A phenylalanine at the end of a helix was the landmark of this site, an aromatic ring in a hydrophobic patch bordered by charged side chains. The target was an archaeal topoisomerase, possibly just one domain of it, and the binder was a 91-residue minibinder. All structures and binding effects here were calculated, and only experiments could confirm them.

Target sequence: MFEDWDEWIRSLKKDSKEKLILVEGKKDKKALTMLGIRPEAIITLKGKAMFKIVEEIVDYGKECIILFDLDKKGKELYAEISKLLRRFGIKVDNRYRNFLFKTKLRQIEGILHYLKTIEA

Starting binder: QSELQKKLDELSREMLAYLMRNDPKAAKEFYSSLKSNGFSEKELKRLKSRVIRVLARIVKFELAGGEVSEEDIKDLLEALEEEEEEEEEEQ

Predicted complex (target, then binder):
């Protein structure tokens, strides 16, 4: 369990060296890149068939972090792709996602604004 | 329906069986054995893509509360073959 956002960000930067990070769209990827996360570790879902994304991840063979939106559609996408990946033996590291549920942040694309808000 | 297509369907069903019973190690070993037995990279890539496409449909159905039979898997592979033929003709 992450204690705070500083630990979450620091750990995500470290894990991005060995794990893939799956997000919904380019705005999510941009937000994480602005936090210092390696763009090479980030895979976007939007505009691609889910099976193509699964093919890519399975070919890499790396553990995957999934940071979709926490709304109804995002939860459904998470359930579907996480089950697919696990069937192929890909571990899904859900620690980062679980931390988000303990906060008010619901979309990764808004993380920079959200972090400035809670600093005040 | 070519003999190659029938063989790809048989191999797809075997790989799916491993994945459906939650044995990805067995699925990986099976796939690797096909490389050693002279299947081309193109054939293996097609097999893998077909398996992932069918499994994605199965997972979606299972999350909706459904169960998938061996006959359902056969039907899904058959439907996928038709989609692949249409894609080739449209090019």
């Amino acid at each position: 369990m992450f204690e705070d956002w500083d630990e979450w960000i620091r750990s995500l930067k470290k894990d991005s060296k060995e794990k893939l990070i799956l997000v919904e769209g380019k705005k999510d990827k941009k937000a994480l890149t602005m936090l210092g996360i390696r763009p090479e570790a980030i895979i976007t879902l939007k505009g691609k068939a889910m099976f193509k994304i699964v093919e890519e991840i399975v070919d890499y063979g790396k553990e995957c972090i999934i940071l979709f939106d926490l709304d109804k559609k995002g939860k459904e996408l998470y359930a579907e792709i996480s089950k697919l990946l696990r069937r192929f033996g890909i571990k899904v590291d859900n620690r980062y996602r679980n931390f988000l549920f303990k906060t008010k942040l619901r979309q990764i694309e808004g993380i920079l604004h959200y972090l400035k808000t809670i600093e005040a | 329906q070519s003999e190659l297509q029938k063989k790809l369907d048989e191999l797809s069903r075997e790989m799916l069986a491993y994945l459906m019973r939650n044995d990805p190690k067995a699925a990986k070993e099976f796939y690797s054995s096909l490389k050693s037995n002279g299947f081309s990279e193109k054939e293996l890539k097609r097999l893998k893509s077909r398996v992932i496409r069918v499994l994605a449909r199965i997972v979606k159905f299972e999350l909706a509360g459904g169960e998938v039979s061996e006959e359902d898997i056969k039907d899904l592979l058959e439907a996928l073959e038709e989609e692949e033929e249409e894609e080739e003709e449209e090019q």

That ring was the target's Phe88, and the binder approached it with Leu19, Pro24, Ile52 and Leu55. The binder's third helix ran from a salt bridge with target Asp59, past Phe51 and Leu84, to Ala79 and Glu80. A script chose the mutations, each time starting from the running best.

## Mutant 1: positions 10 and 55

E10A/L55A was predicted to improve binding. Binder position 10, in the first helix, had no lasting target contact either way. In the third helix, Leu55 had lain against the target's Leu84, Arg87 and Phe88, whereas alanine kept only Phe88. Binder Val51 now reached that ring too, while Ala56 largely lost Leu84. Perhaps the smaller side chain let the helix settle differently around Phe88, though neither mutation was tested alone. This became the running best.

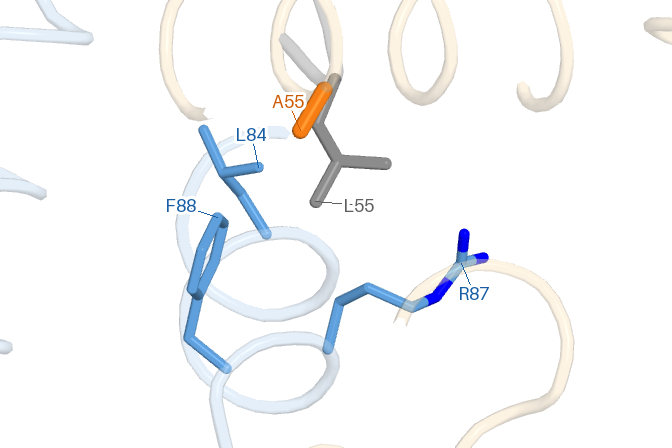
L55A beside target Leu84, Arg87 and Phe88, with the old side chain gray, the new one orange and target residues blue. Here and below, any dashes link polar atoms that lie close in one sampled model; the discussion ignores those that don't recur across predictions.

## Mutant 2: positions 60 and 63

K60E/L63A was far less likely to bind, by the model, and could not be placed reliably on the target. In the binder's third helix, Lys60 had rested against target Glu80, and Leu63 had covered Ala79, Glu80 and Lys83. Putting an acid beside an acid could have caused the loss, as could removing most of the leucine's nonpolar surface.

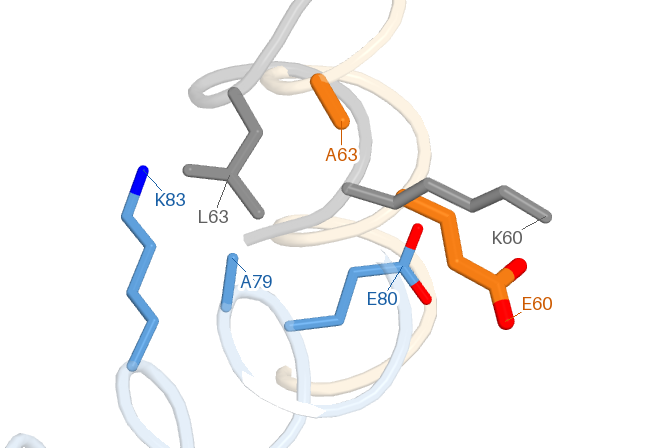
K60E/L63A near target Ala79, Glu80 and Lys83.

## Mutant 3: positions 56 and 60

A56Q/K60R was predicted to be advantageous. Binder Ala56 had only grazed the target's Glu80 and Leu84. Glutamine reached Met50 and Leu84 and made a hydrogen bond to Glu80, while Arg60 kept the lysine's contact with Glu80 and added a salt bridge. Glutamine seemed to suit this mixed surface, with methylene groups for the greasy neighbors and a neutral amide for the acid. Both mutations were carried forward.

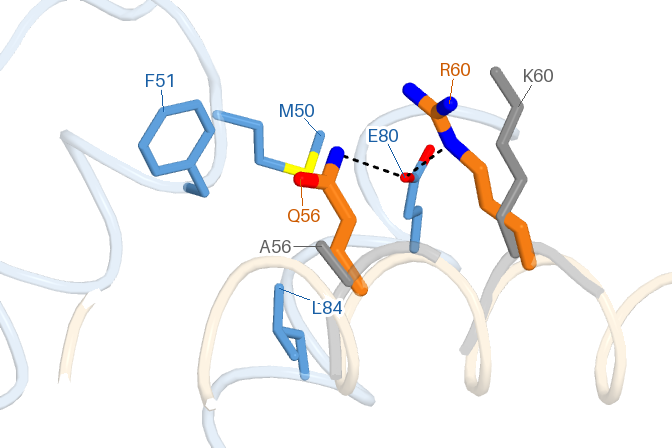
A56Q/K60R with target Met50, Phe51, Glu80 and Leu84.

## Mutant 4: positions 55 and 60

A55V/R60K was predicted to impair binding severely, and no dependable complex emerged. Binder Ala55 had sat against target Phe88, and Arg60 had paired with Glu80. Lysine had already occupied position 60 in well-placed designs, so suspicion fell on the valine. Size alone was a poor explanation, since the larger leucine had fitted at the start. Valine, however, branches next to the backbone, which can be awkward in a closely packed helix.

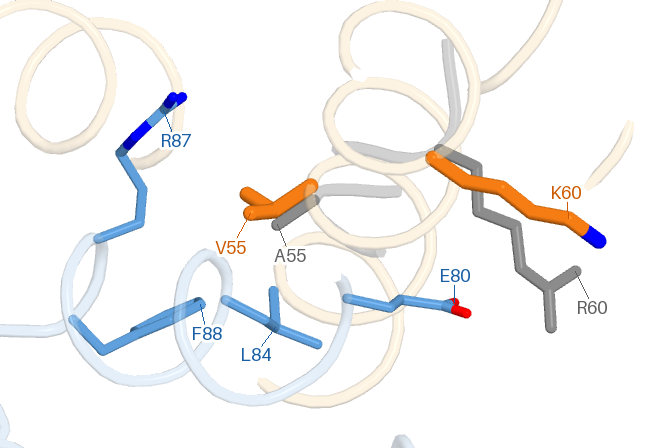
A55V/R60K laid onto the earlier design's pose, with target Glu80, Leu84, Arg87 and Phe88.

## Mutant 5: positions 52 and 56

The model rated I52D/Q56E far less likely to bind and found no convincing placement for it. Binder Ile52 had nestled among the target's Phe51, Val54, Glu55 and Phe88. Aspartate would bring a charge into that largely hydrophobic group, close to an acid, and glutamate at binder position 56 would face the acidic Glu80. Both were plausible liabilities.

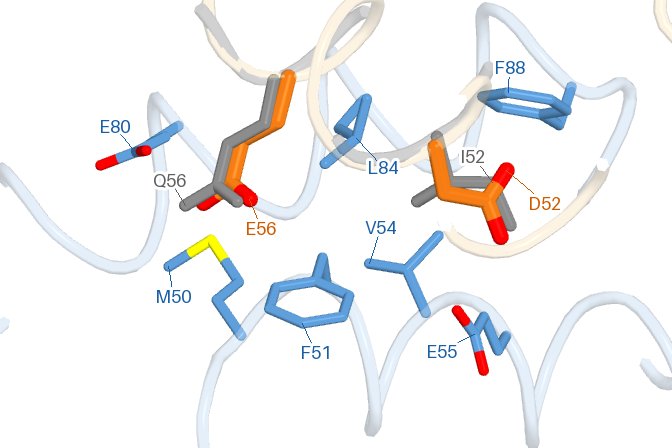
I52D/Q56E overlaid on the earlier pose, among target residues including Phe51, Val54, Glu55, Glu80 and Phe88.

## Mutant 6: positions 1 and 56

Q1M/Q56E was predicted to impair binding. The binder's first residue stayed clear of the target in both forms, which pointed to position 56. Glutamate still touched target Met50 and Leu84, but the hydrogen bond to Glu80 gave way to two negative charges close together. With shape nearly unchanged, repulsion was the likely cause. The loss was milder than in the previous mutant, suggesting that I52D had done harm of its own.

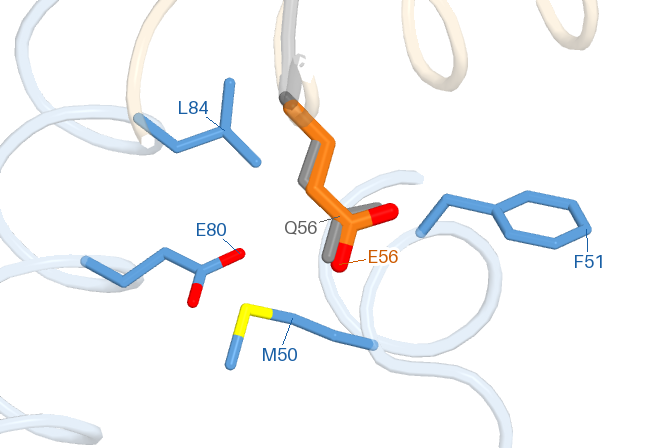
Q56E with target Met50, Phe51, Glu80 and Leu84.

## Mutant 7: positions 19 and 53

L19E/R53M was predicted to be very damaging, leaving the binder's position uncertain. Leu19, from its first helix, had leaned on target Arg87 and Phe88, and Arg53, from its third, had lain along Phe51. Glutamate might pair with an arginine, but it is a poor cover for an aromatic ring. Methionine, meanwhile, gave up any attraction between a positive charge and Phe51. The two effects could not be separated.

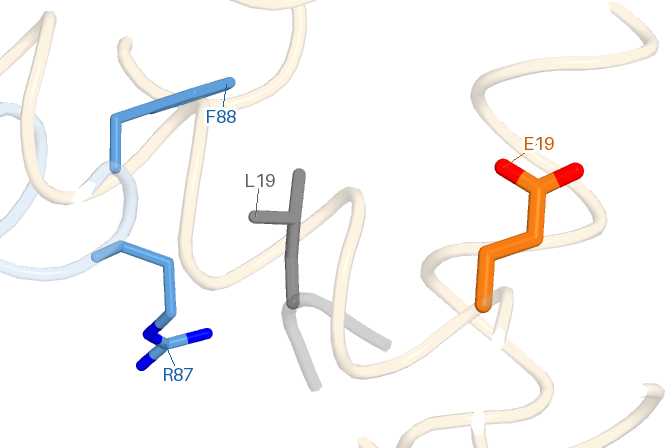
L19E superimposed on the earlier pose, beside target Arg87 and Phe88.

## Mutant 8: positions 49 and 66

S49T/G66K was more likely to bind, by the model. Ser49, in the binder's third helix, had made a hydrogen bond to target Glu55. Threonine preserved it and also touched Phe51, presumably through its extra methyl group. Binder position 66, in a loop, held no steady contact before or after. Threonine therefore offered the more visible explanation, although the lysine might have helped indirectly. The pair joined the running best.

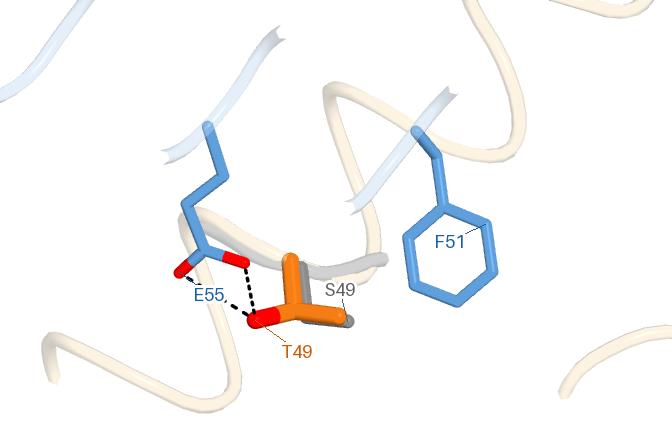
S49T beside target Phe51 and Glu55.

## Mutant 9: positions 56 and 62

For Q56L/E62M the prediction was heavily impaired binding, with no trustworthy arrangement of the chains. Leucine might have suited target Met50 and Leu84, but could not replace binder Gln56's hydrogen bond to Glu80. Methionine could not reproduce binder Glu62's salt bridges to Lys83 and Arg87. Added hydrophobicity apparently did not pay for the polar partnerships it displaced.

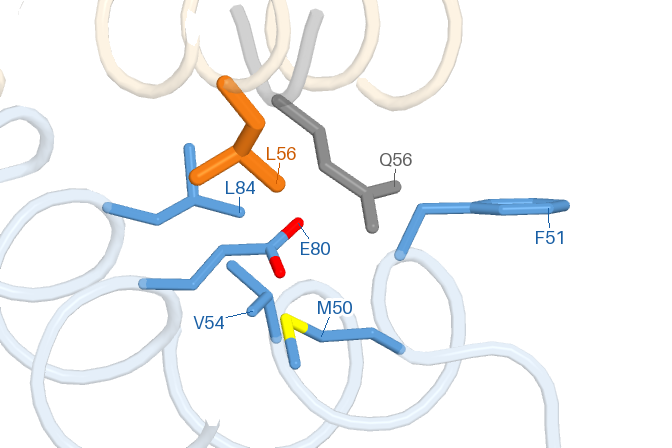
Q56L on the earlier design's pose, with target Met50, Phe51, Val54, Glu80 and Leu84.

## Mutant 10: positions 53 and 56

R53F/Q56R was predicted to be strongly damaging. Binder Arg56 looked reasonable, touching target Met50, Glu80 and Leu84 and forming a salt bridge with Glu80. Binder Phe53, however, lost the arginine's contact with Phe51 and found no lasting replacement. That loss may have mattered, or Arg56 may have crowded its neighbor Arg60, but the contacts did not fully explain so large a decline.

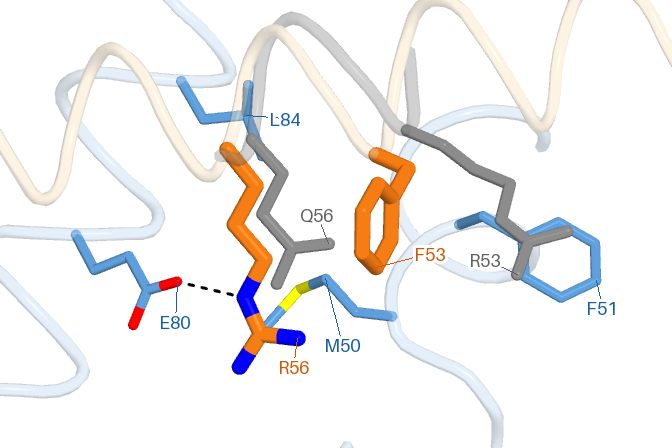
R53F/Q56R with target Met50, Phe51, Glu80 and Leu84.

## Mutant 11: positions 58 and 63

With I58E/L63Y, binding became far less likely by the model, and the docking was unresolved. Binder Ile58 had only brushed target Arg87, so an acid there may instead have disturbed the binder's own packing. Tyrosine at binder position 63 put a larger, stiffer group where leucine had fitted against Ala79, Glu80 and Lys83, and may have been too bulky.

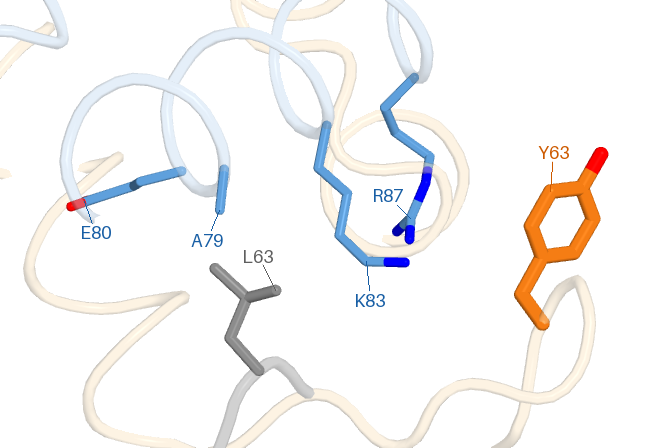
L63Y laid onto the earlier pose, near target Ala79, Glu80, Lys83 and Arg87.

## Mutant 12: positions 62 and 63

E62K/L63Q was predicted to impair binding greatly, and gave no credible complex. Reversing the charge of binder Glu62 would turn its attraction to target Lys83 and Arg87 into repulsion. Next door, glutamine made the leucine's nonpolar contact polar. Either could have loosened this end of the third helix from the target.

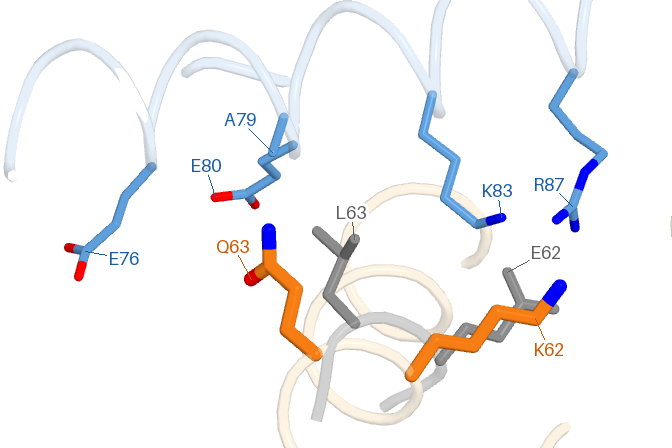
E62K/L63Q overlaid on the earlier pose, with target Glu76, Ala79, Glu80, Lys83 and Arg87.

## Mutant 13: positions 14 and 61

E14R/F61I was predicted to be tolerated, with essentially no change. Neither binder position, one in the first helix and one in the third, engaged the target steadily before or after. Even a charge reversal seemed to matter little away from the interface. The running best stayed as it was.

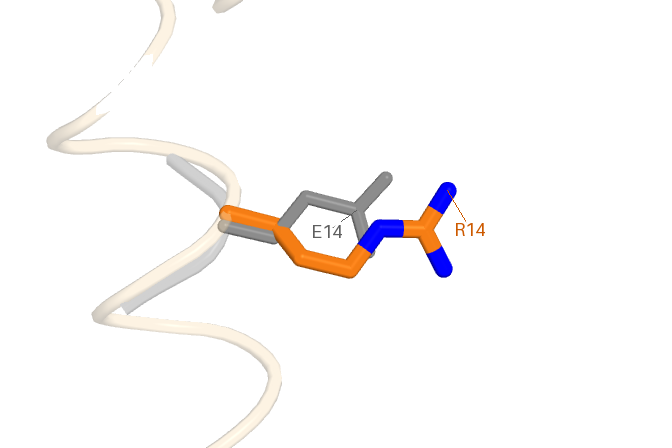
E14R, with no target residue close enough to be drawn.

## Mutant 14: positions 48 and 63

K48I/L63K was far less likely to bind, according to the model, which could not settle on a placement. The mutations struck opposite ends of the binder's contact helix. Isoleucine could not keep Lys48's salt bridge to target Asp59. Lysine at binder position 63 might have reached Glu80, but it also brought positive charge toward Lys83 in place of a hydrophobic contact.

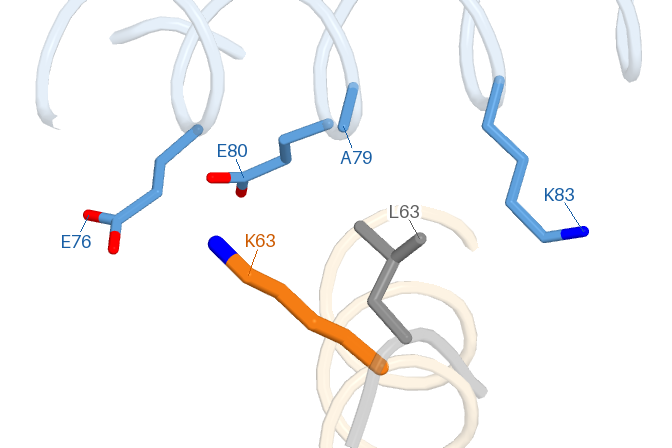
L63K superimposed on the earlier pose, with target Glu76, Ala79, Glu80 and Lys83.

## Mutant 15: positions 53 and 62

R53Q/E62W was predicted to be severely damaging, and its bound position remained undefined. Glutamine shortened and neutralized the binder side chain that had lain along target Phe51. Tryptophan replaced the acid serving Lys83 and Arg87 with a bulky, uncharged ring. Every replacement of binder Glu62 had now accompanied a large loss, though always alongside another interface mutation.

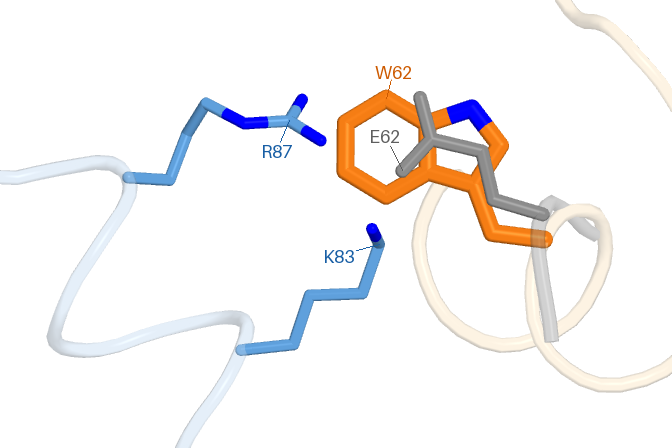
E62W on the earlier design's pose, beside target Lys83 and Arg87.

## Mutant 16: positions 22 and 60

N22G/R60K left predicted binding about the same and was not carried forward. Glycine removed the hydrogen bond from binder loop residue Asn22 to target Arg87. Lys60 still touched Glu80 but lacked the salt bridge. Both bonds thus appeared dispensable. By inference, Gln56 had probably supplied most of the gain in mutant 3, and Val55 most of the loss in mutant 4.

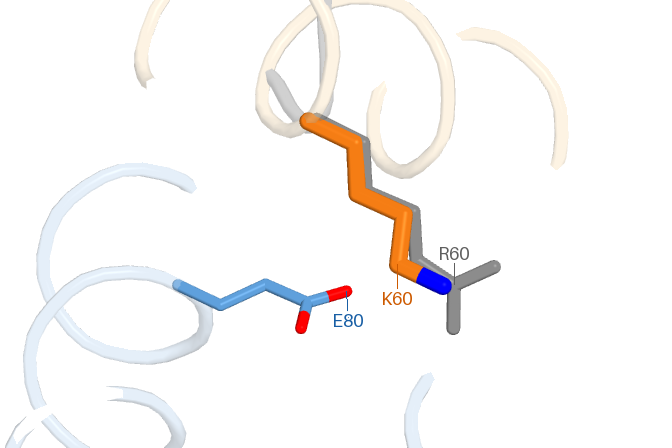
R60K beside target Glu80.

## Mutant 17: positions 22 and 63

N22Y/L63K was predicted to impair binding sharply, with no reliable fit to the target. Losing binder Asn22's bond to target Arg87 had just proved tolerable, although tyrosine's bulk could have caused separate trouble. The likelier cause was lysine displacing binder Leu63 from Ala79, Glu80 and Lys83, a mutation shared with mutant 14, which had fared similarly.

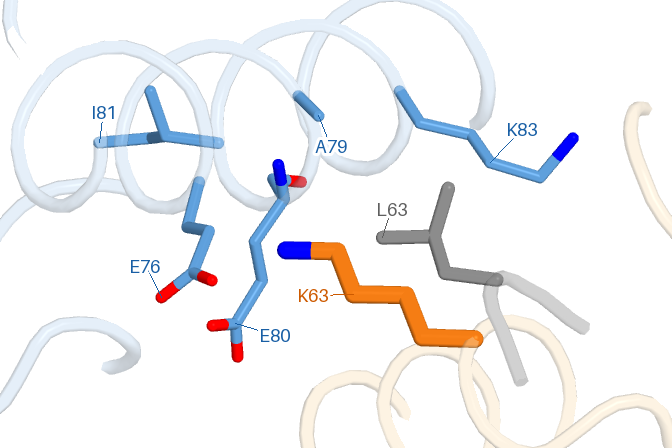
L63K laid onto the earlier pose, among target Glu76, Ala79, Glu80, Ile81 and Lys83.

## What the target asked of a binder

The best design overall was mutant 8, carrying E10A/S49T/L55A/A56Q/K60R/G66K. It was predicted to bind far better than the start, with a confidently modelled interface.

Final binder: QSELQKKLDALSREMLAYLMRNDPKAAKEFYSSLKSNGFSEKELKRLKTRVIRVAQRIVRFELAGKEVSEEDIKDLLEALEEEEEEEEEEQ

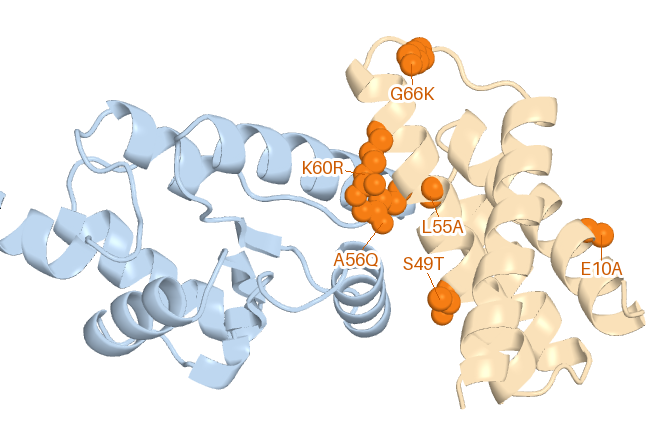
The final complex, with the target pale blue, the binder pale orange and side chains that differ from the start as orange spheres.

Because mutations came in pairs, preferences at single positions remained inferences. The predictions favored a nonpolar cradle for target Phe88, built from binder Leu19, Pro24, Val51, Ile52 and a small Ala55. Further along, binder Val59 lay against Glu80, Lys83 and Leu84, and Leu63 reached Ala79. Mutants with a smaller, larger, polar or charged residue at position 63 all fared badly.

Around this core, the predictions favored side chains combining packing with a matched polar group: binder Thr49 for target Phe51 and Glu55, Arg53 along Phe51, and neutral Gln56 for Met50, Leu84 and Glu80. At the rim they favored complementary charges, with binder Lys45 facing Glu55, Lys48 facing Asp59, Glu62 facing Lys83 and Arg87, and arginine or lysine at position 60 facing Glu80. They argued against acids near target Glu80 or around Phe88, valine at binder position 55, and trading the rim's charge pairs for hydrophobic bulk.